Designing a minibinder against Asgard Gar1

The target was Gar1, an H/ACA RNA-protein complex protein from the Asgard group. All structures and binding outcomes described here are predictions from computer models of the interface, not measurements.

Target sequence: MRRLGNVLHVSTRGSLIIRCEKTPPIGGKVVNKKVEPVGKIIDVFGPVNSPYVAIRAKHSDKIKHDKDEDARRAYLESYIGQVMYLYKK

Starting minibinder, 77 residues: MKKLEEKPSENQKASVTLDDEDRFSIDFQDGDDKFMIQASRKKADTVEEPLDEIKKEYGLSPEFMEFIMKMFLKVIN

The binder's fourth strand lay along the target, with K34, M36 and Q38 making backbone hydrogen bonds to target V48, G46 and V44. Its first helix covered target F45, G46 and P47 and reached target R13 and R19. Below, residues belong to the binder unless marked as the target's, and the parent sequence is the best design so far.

1. E53F replaced a helix glutamate that rested on target F45. Predicted affinity rose sharply, and this variant became the parent sequence. The new ring touched target F45 and Y52, probably suiting that aromatic patch better than a charged group had. Nearby, E49 traded its hydrogen bonds for a salt bridge with target R13.

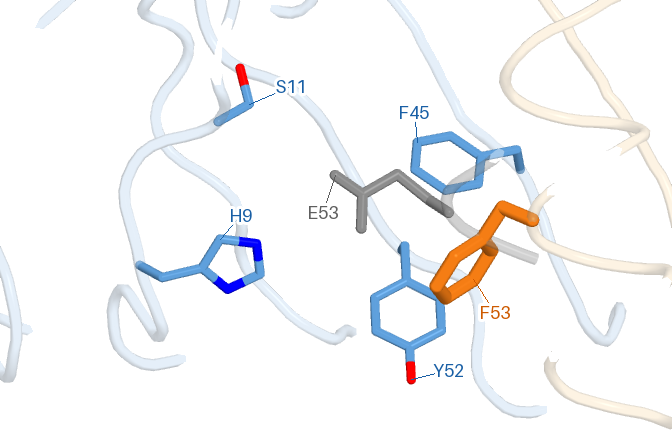
E53F near target F45 and Y52, with the old side chain gray, the new one orange and target residues blue. In every panel, a dashed line is a polar contact in that particular model; a bond that most other predictions lack is treated as absent in the text.

2. F35T+A39D+E49W+F53Q altered the strand's contact with target G46 and P47, an alanine grazing target D43, the salt bridge and the new ring. Computed binding went down steeply. The model could not place the binder reliably, so no contacts explain the loss.

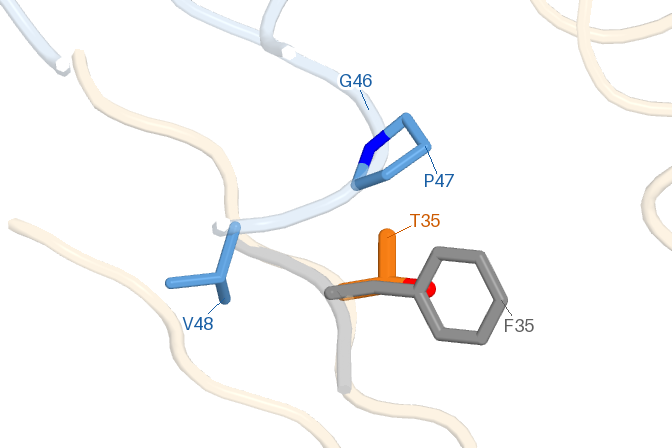
F35T beside target G46, P47 and V48.

3. M36W enlarged a strand residue nestled among target T23, V44, V48 and P51. The swap was predicted to be strongly deleterious. Tryptophan kept the backbone bond but exchanged target P51 for F45, while Q38 lost target I26. The bulky ring may have disturbed the strand's seating.

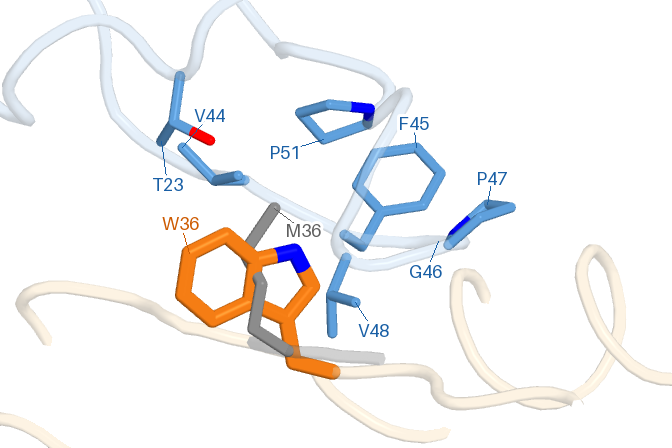
M36W among target T23, V44, F45, V48 and P51.

4. F35L removed the strand's ring from target G46 and P47. Predicted affinity fell. Leucine reached both residues, but K34 no longer leaned on target V48, and Y58 lost a hydrogen bond to target R19. A flat ring probably covers the shallow glycine-proline surface better than a branched chain.

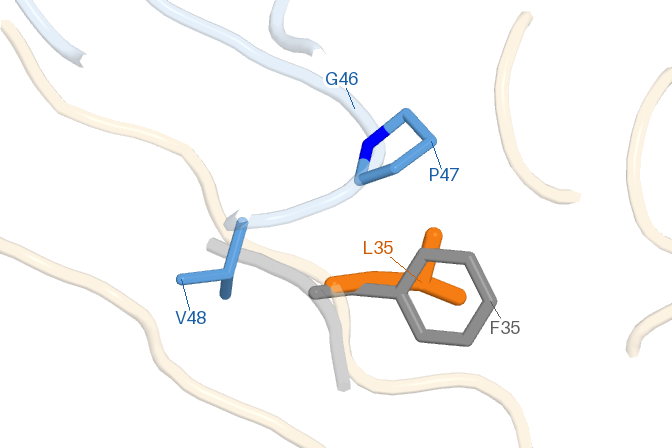
F35L against target G46 and P47.

5. Q38T shortened a strand residue that touched target I26 and paired with the backbone of target V44. The variant was predicted to bind more weakly. Both contacts survived, and K43 gained a salt bridge to target D43, leaving the decline unexplained.

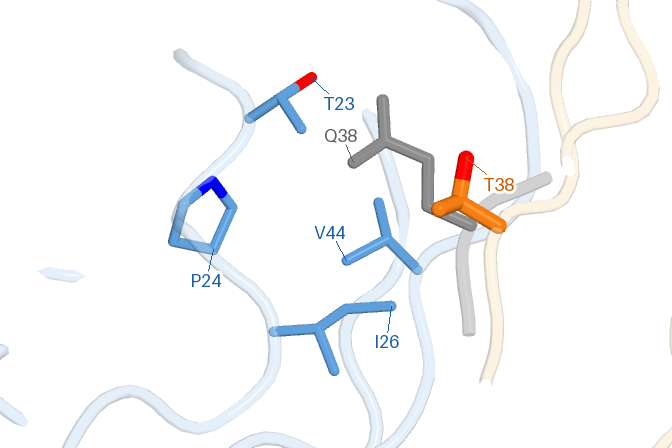
Q38T near target I26 and V44.

6. F35V+A39N+F53L+Y58N replaced the alanine near target D43 and three rings that together covered target F45, G46, P47 and Y52. Predicted affinity decreased greatly. N39 hydrogen-bonded to target D43, but L53 missed target Y52, and target P47 was left almost untouched. Uncovering that proline plausibly contributed, though no swap was isolated.

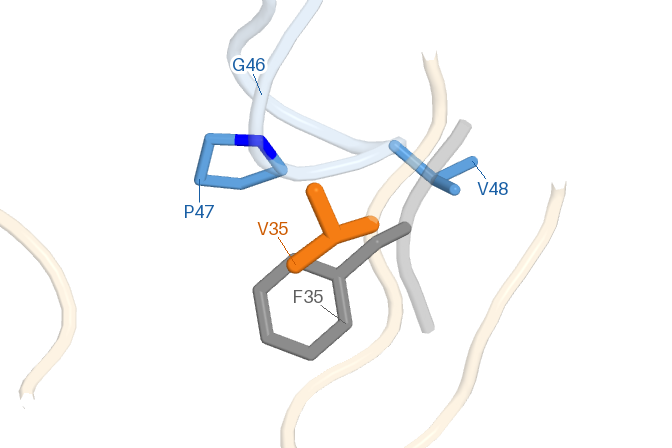
F35V beside target G46 and P47.

7. E49V+F53M changed the salt bridge partner of target R13 and the ring on target F45 and Y52. Computed binding went down sharply. V49 made no lasting contact and M53 kept only target F45, although E57 bonded to target R19 and Y52. Either loss could have mattered.

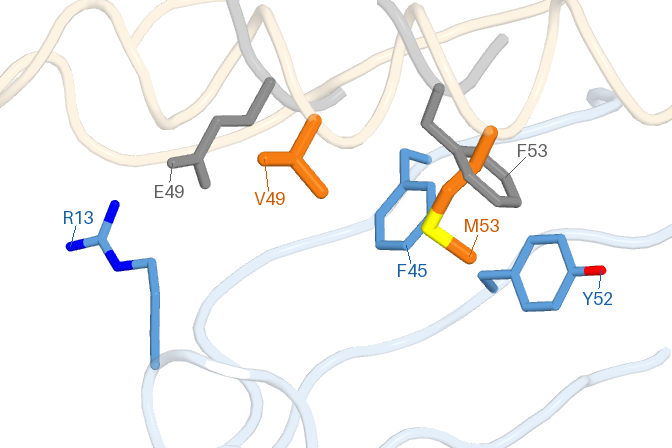
E49V+F53M near target R13, F45 and Y52.

8. M36L+E49Q exchanged the methionine among target T23, V44, V48 and P51 and the glutamate paired with target R13. Predicted affinity increased, and both swaps entered the parent sequence. L36 touched target F45 in place of P51, and Q49 hydrogen-bonded to target R13. Compact leucine may suit this largely nonpolar site, but the credit cannot be divided.

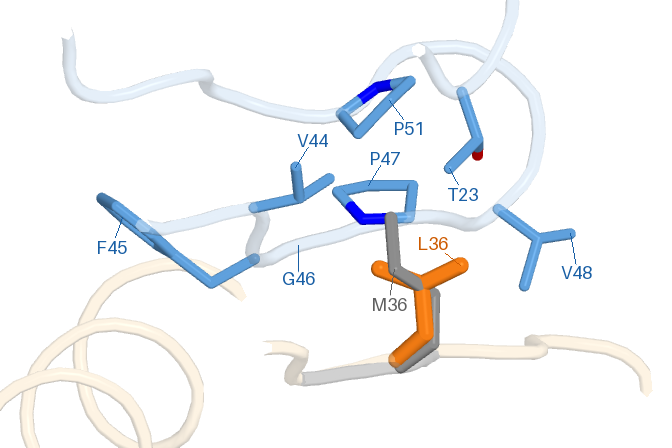
M36L among target T23, V44, F45 and V48.

9. A39V+S40L+Q49D+F53S changed two strand residues skimming target I26 and I42, along with the helix contacts to target R13, F45 and Y52. The variant was predicted to bind far more weakly. V39 met target D43, L40 added a backbone bond to target I42, and D49 paired with target R13. However, S53 only brushed target F45, suggesting that these gains could not offset an exposed aromatic patch.

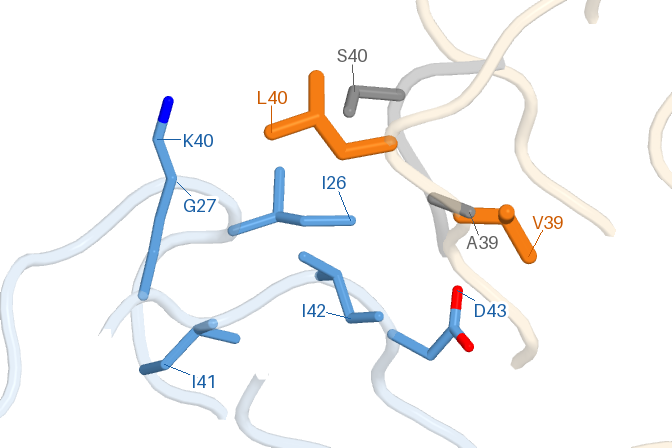
A39V+S40L near target I26, I42 and D43.

10. L36D+S40V+R41E+I54M replaced the leucine among target T23, V44, F45 and V48, a serine grazing target I26, a free loop arginine and an isoleucine on target G46. Predicted affinity fell steeply. V40 and M54 gained contacts, but D36 retained only its backbone bond. Putting a charge in that nonpolar site was a likely cost.

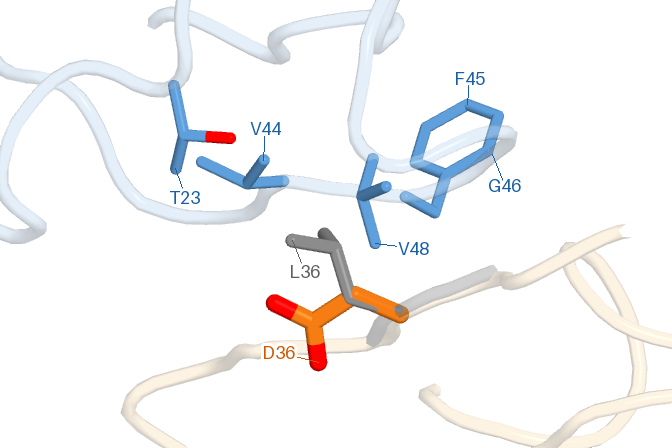
L36D among target T23, V44 and V48.

11. Y58D replaced the helix tyrosine that lay on target P47 and hydrogen-bonded to target R19. It was predicted to be highly deleterious. Aspartate still touched the proline but lost the hydrogen bond, and a small charged group probably made a poor substitute for the ring's broad face.

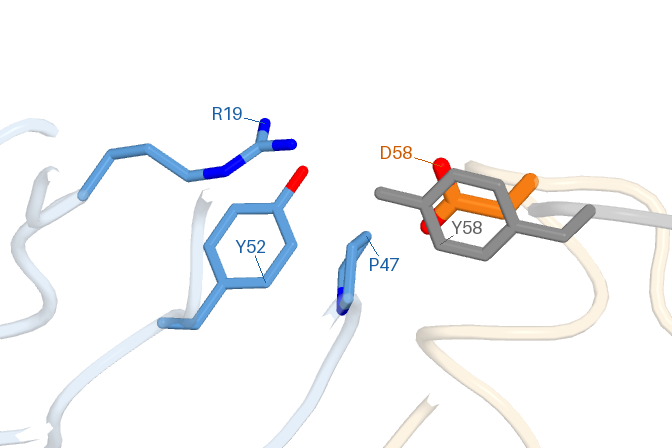
Y58D near target R19, P47 and Y52.

12. K43N+Q49E+P50N+Y58F changed a loop lysine without stable contacts, the glutamine bonded to target R13, a proline on target F45 and that same tyrosine. Computed binding went up, and all four swaps joined the parent sequence. N43 only grazed the target, N50 kept target F45, and F58 kept target P47 without the hydroxyl bond. D45 and E49 both formed salt bridges with target R13, and T46 hydrogen-bonded to target D43. This richer polar network may explain the gain.

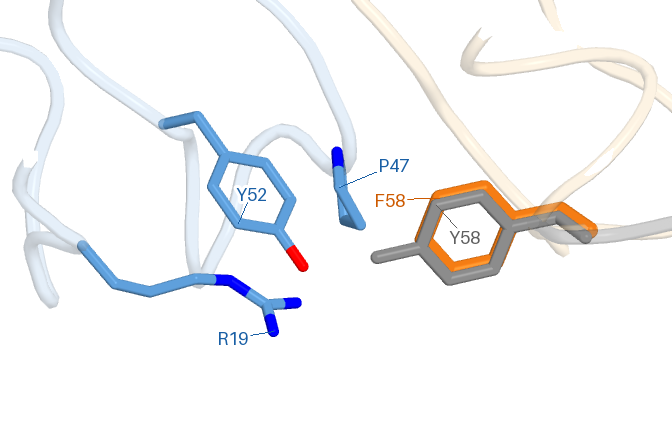
Y58F near target R19, P47 and Y52.

13. R23H+F35S+I37P+E49V altered contacts with target I26, G46, P47 and R13, plus a strand isoleucine close to target V44 and F45. Predicted affinity decreased sharply, and no dependable binding arrangement emerged. Proline lacks a backbone amide hydrogen and may have disrupted the strand, compounding the loss of F35.

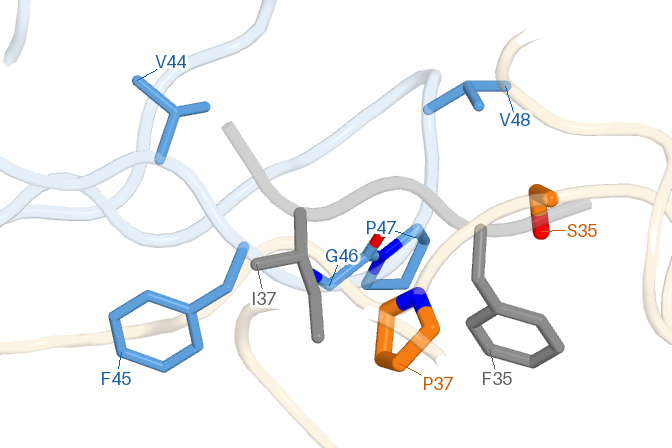
F35S+I37P laid onto the parent's pose, near target V44, F45, G46 and P47.

14. K34F+I54V replaced a strand lysine on target V48 and the helix isoleucine on target G46. The pair was predicted to be neutral and was not kept. F34 preserved the packing and backbone bond, while V54 shifted to target F45. Position 34 may contribute mainly through its backbone.

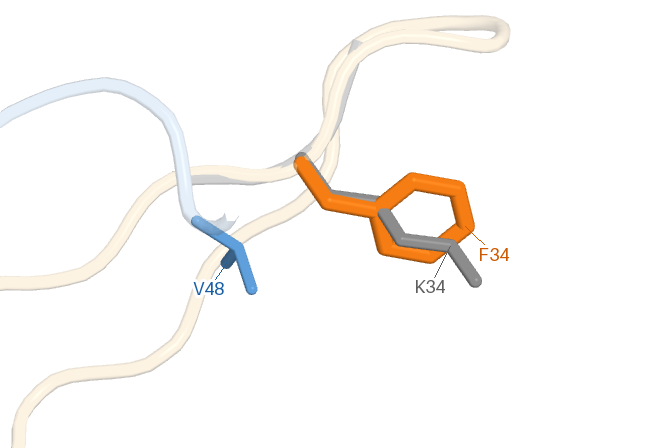
K34F beside target V48.

15. R23K+E49D changed a third-strand arginine on target I26 and the glutamate paired with target R13. Computed binding was essentially unchanged, and the parent sequence stood. K23 hydrogen-bonded to the backbone of target I26, and D49 kept the salt bridge, suggesting some latitude in side-chain length.

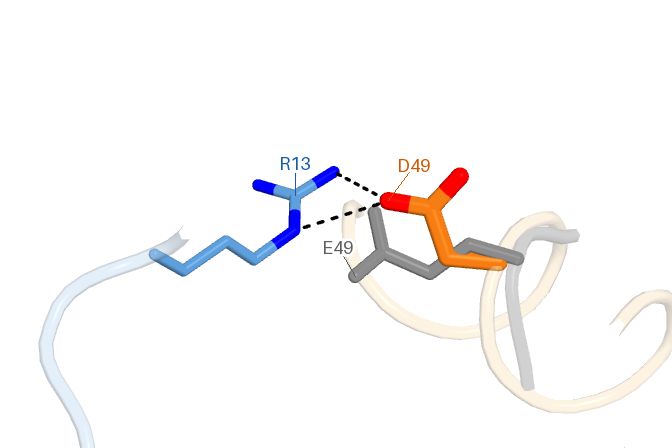
E49D beside target R13.

16. E49Y+F53Y put tyrosines at the helix positions facing target R13, F45 and Y52. Predicted affinity fell. Y53 kept both aromatic contacts, whereas Y49 touched the arginine without a salt bridge. Losing that polar bond may have been responsible, though the added hydroxyl at 53 could also have mattered.

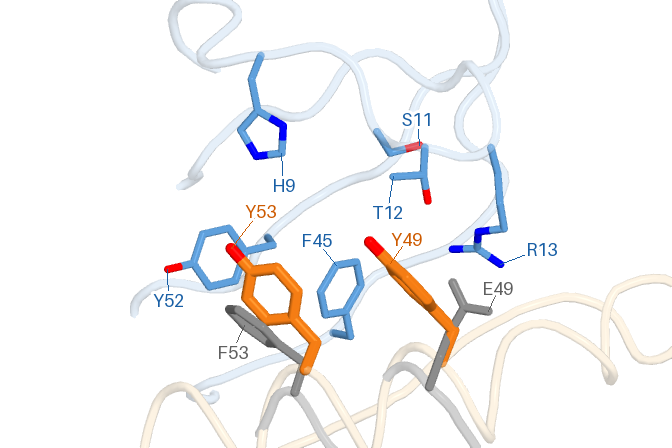
E49Y+F53Y near target R13, F45 and Y52.

17. F53V shrank the side chain spanning target F45 and Y52. The swap was predicted to be neutral and was not carried forward. Valine reached only target F45, but I37 and I54 now joined it there. In this parent sequence, a smaller nonpolar residue apparently sufficed with help from its neighbors.

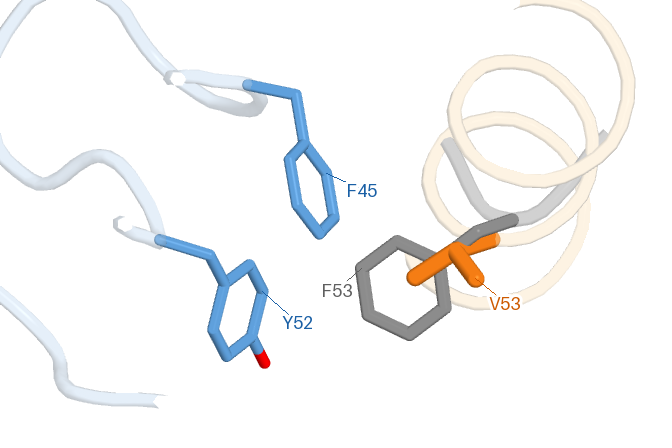
F53V beside target F45 and Y52.

18. F35V+L36F took the ring off target G46 and P47 and enlarged the leucine among target T23, V44 and V48. The variant was predicted to bind much more weakly. F36 touched more of the target, but V35 lost target P47, consistent with a preference for the ring at 35.

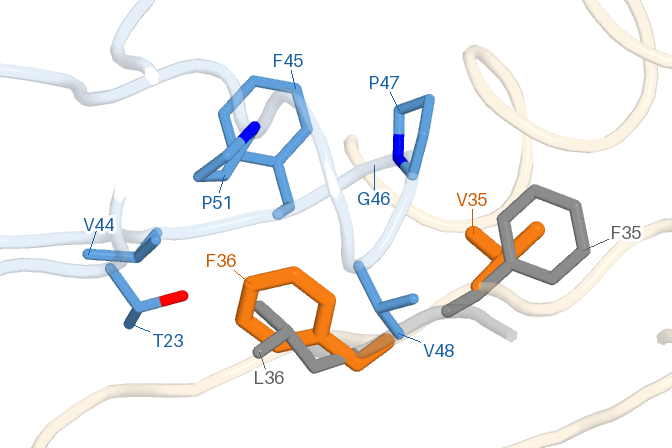
F35V+L36F near target T23, G46, P47 and V48.

19. L36F+N50E changed that leucine again, together with the asparagine on target F45. Computed binding went down. F36 again spread its contacts, but E50 sat near the like charge of target D43, and T46 slipped off target R13. Repulsion, crowding at 36 or both may have been responsible.

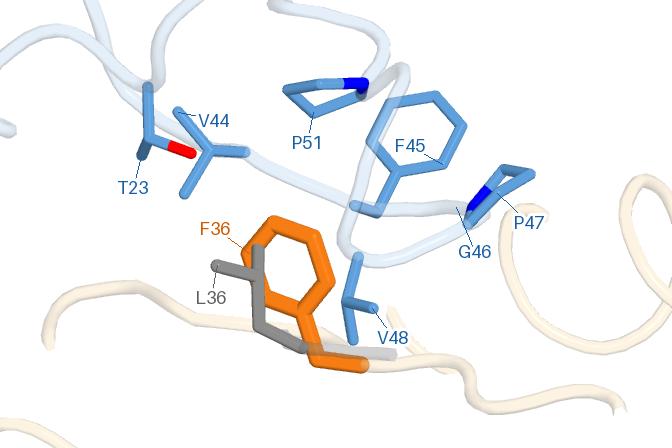
L36F among target T23, V44, V48 and P51.

The best design was variant 12, carrying M36L+K43N+P50N+E53F+Y58F relative to the start, and it was predicted to bind far more tightly than the starting design.

Final sequence: MKKLEEKPSENQKASVTLDDEDRFSIDFQDGDDKFLIQASRKNADTVEENLDFIKKEFGLSPEFMEFIMKMFLKVIN

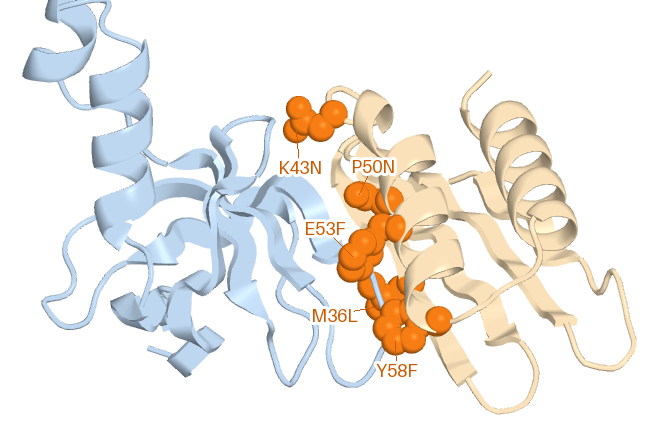
The final complex, with the target pale blue, the binder pale orange and side chains that differ from the start as orange spheres.

The predictions favor a binder strand that pairs through positions 34, 36 and 38 with the backbone of target V48, G46 and V44. Along it they favor phenylalanine at 35, a medium nonpolar side chain such as leucine at 36, and glutamine over threonine at 38. On the helix they favor a ring at 58 against target P47 and a nonpolar residue at 53 over target F45, where phenylalanine brought a large gain and valine later served about as well. Target R13 appears best met by an acid or hydrogen-bonding partner at 49, supported by D45 and T46.

The predictions argue against shrinking 35, tryptophan at 36, and acids at 53 or 58. Less certainly, because these came with other swaps, they disfavor aspartate or phenylalanine at 36, proline within the strand, and an acid at 50 beside target D43.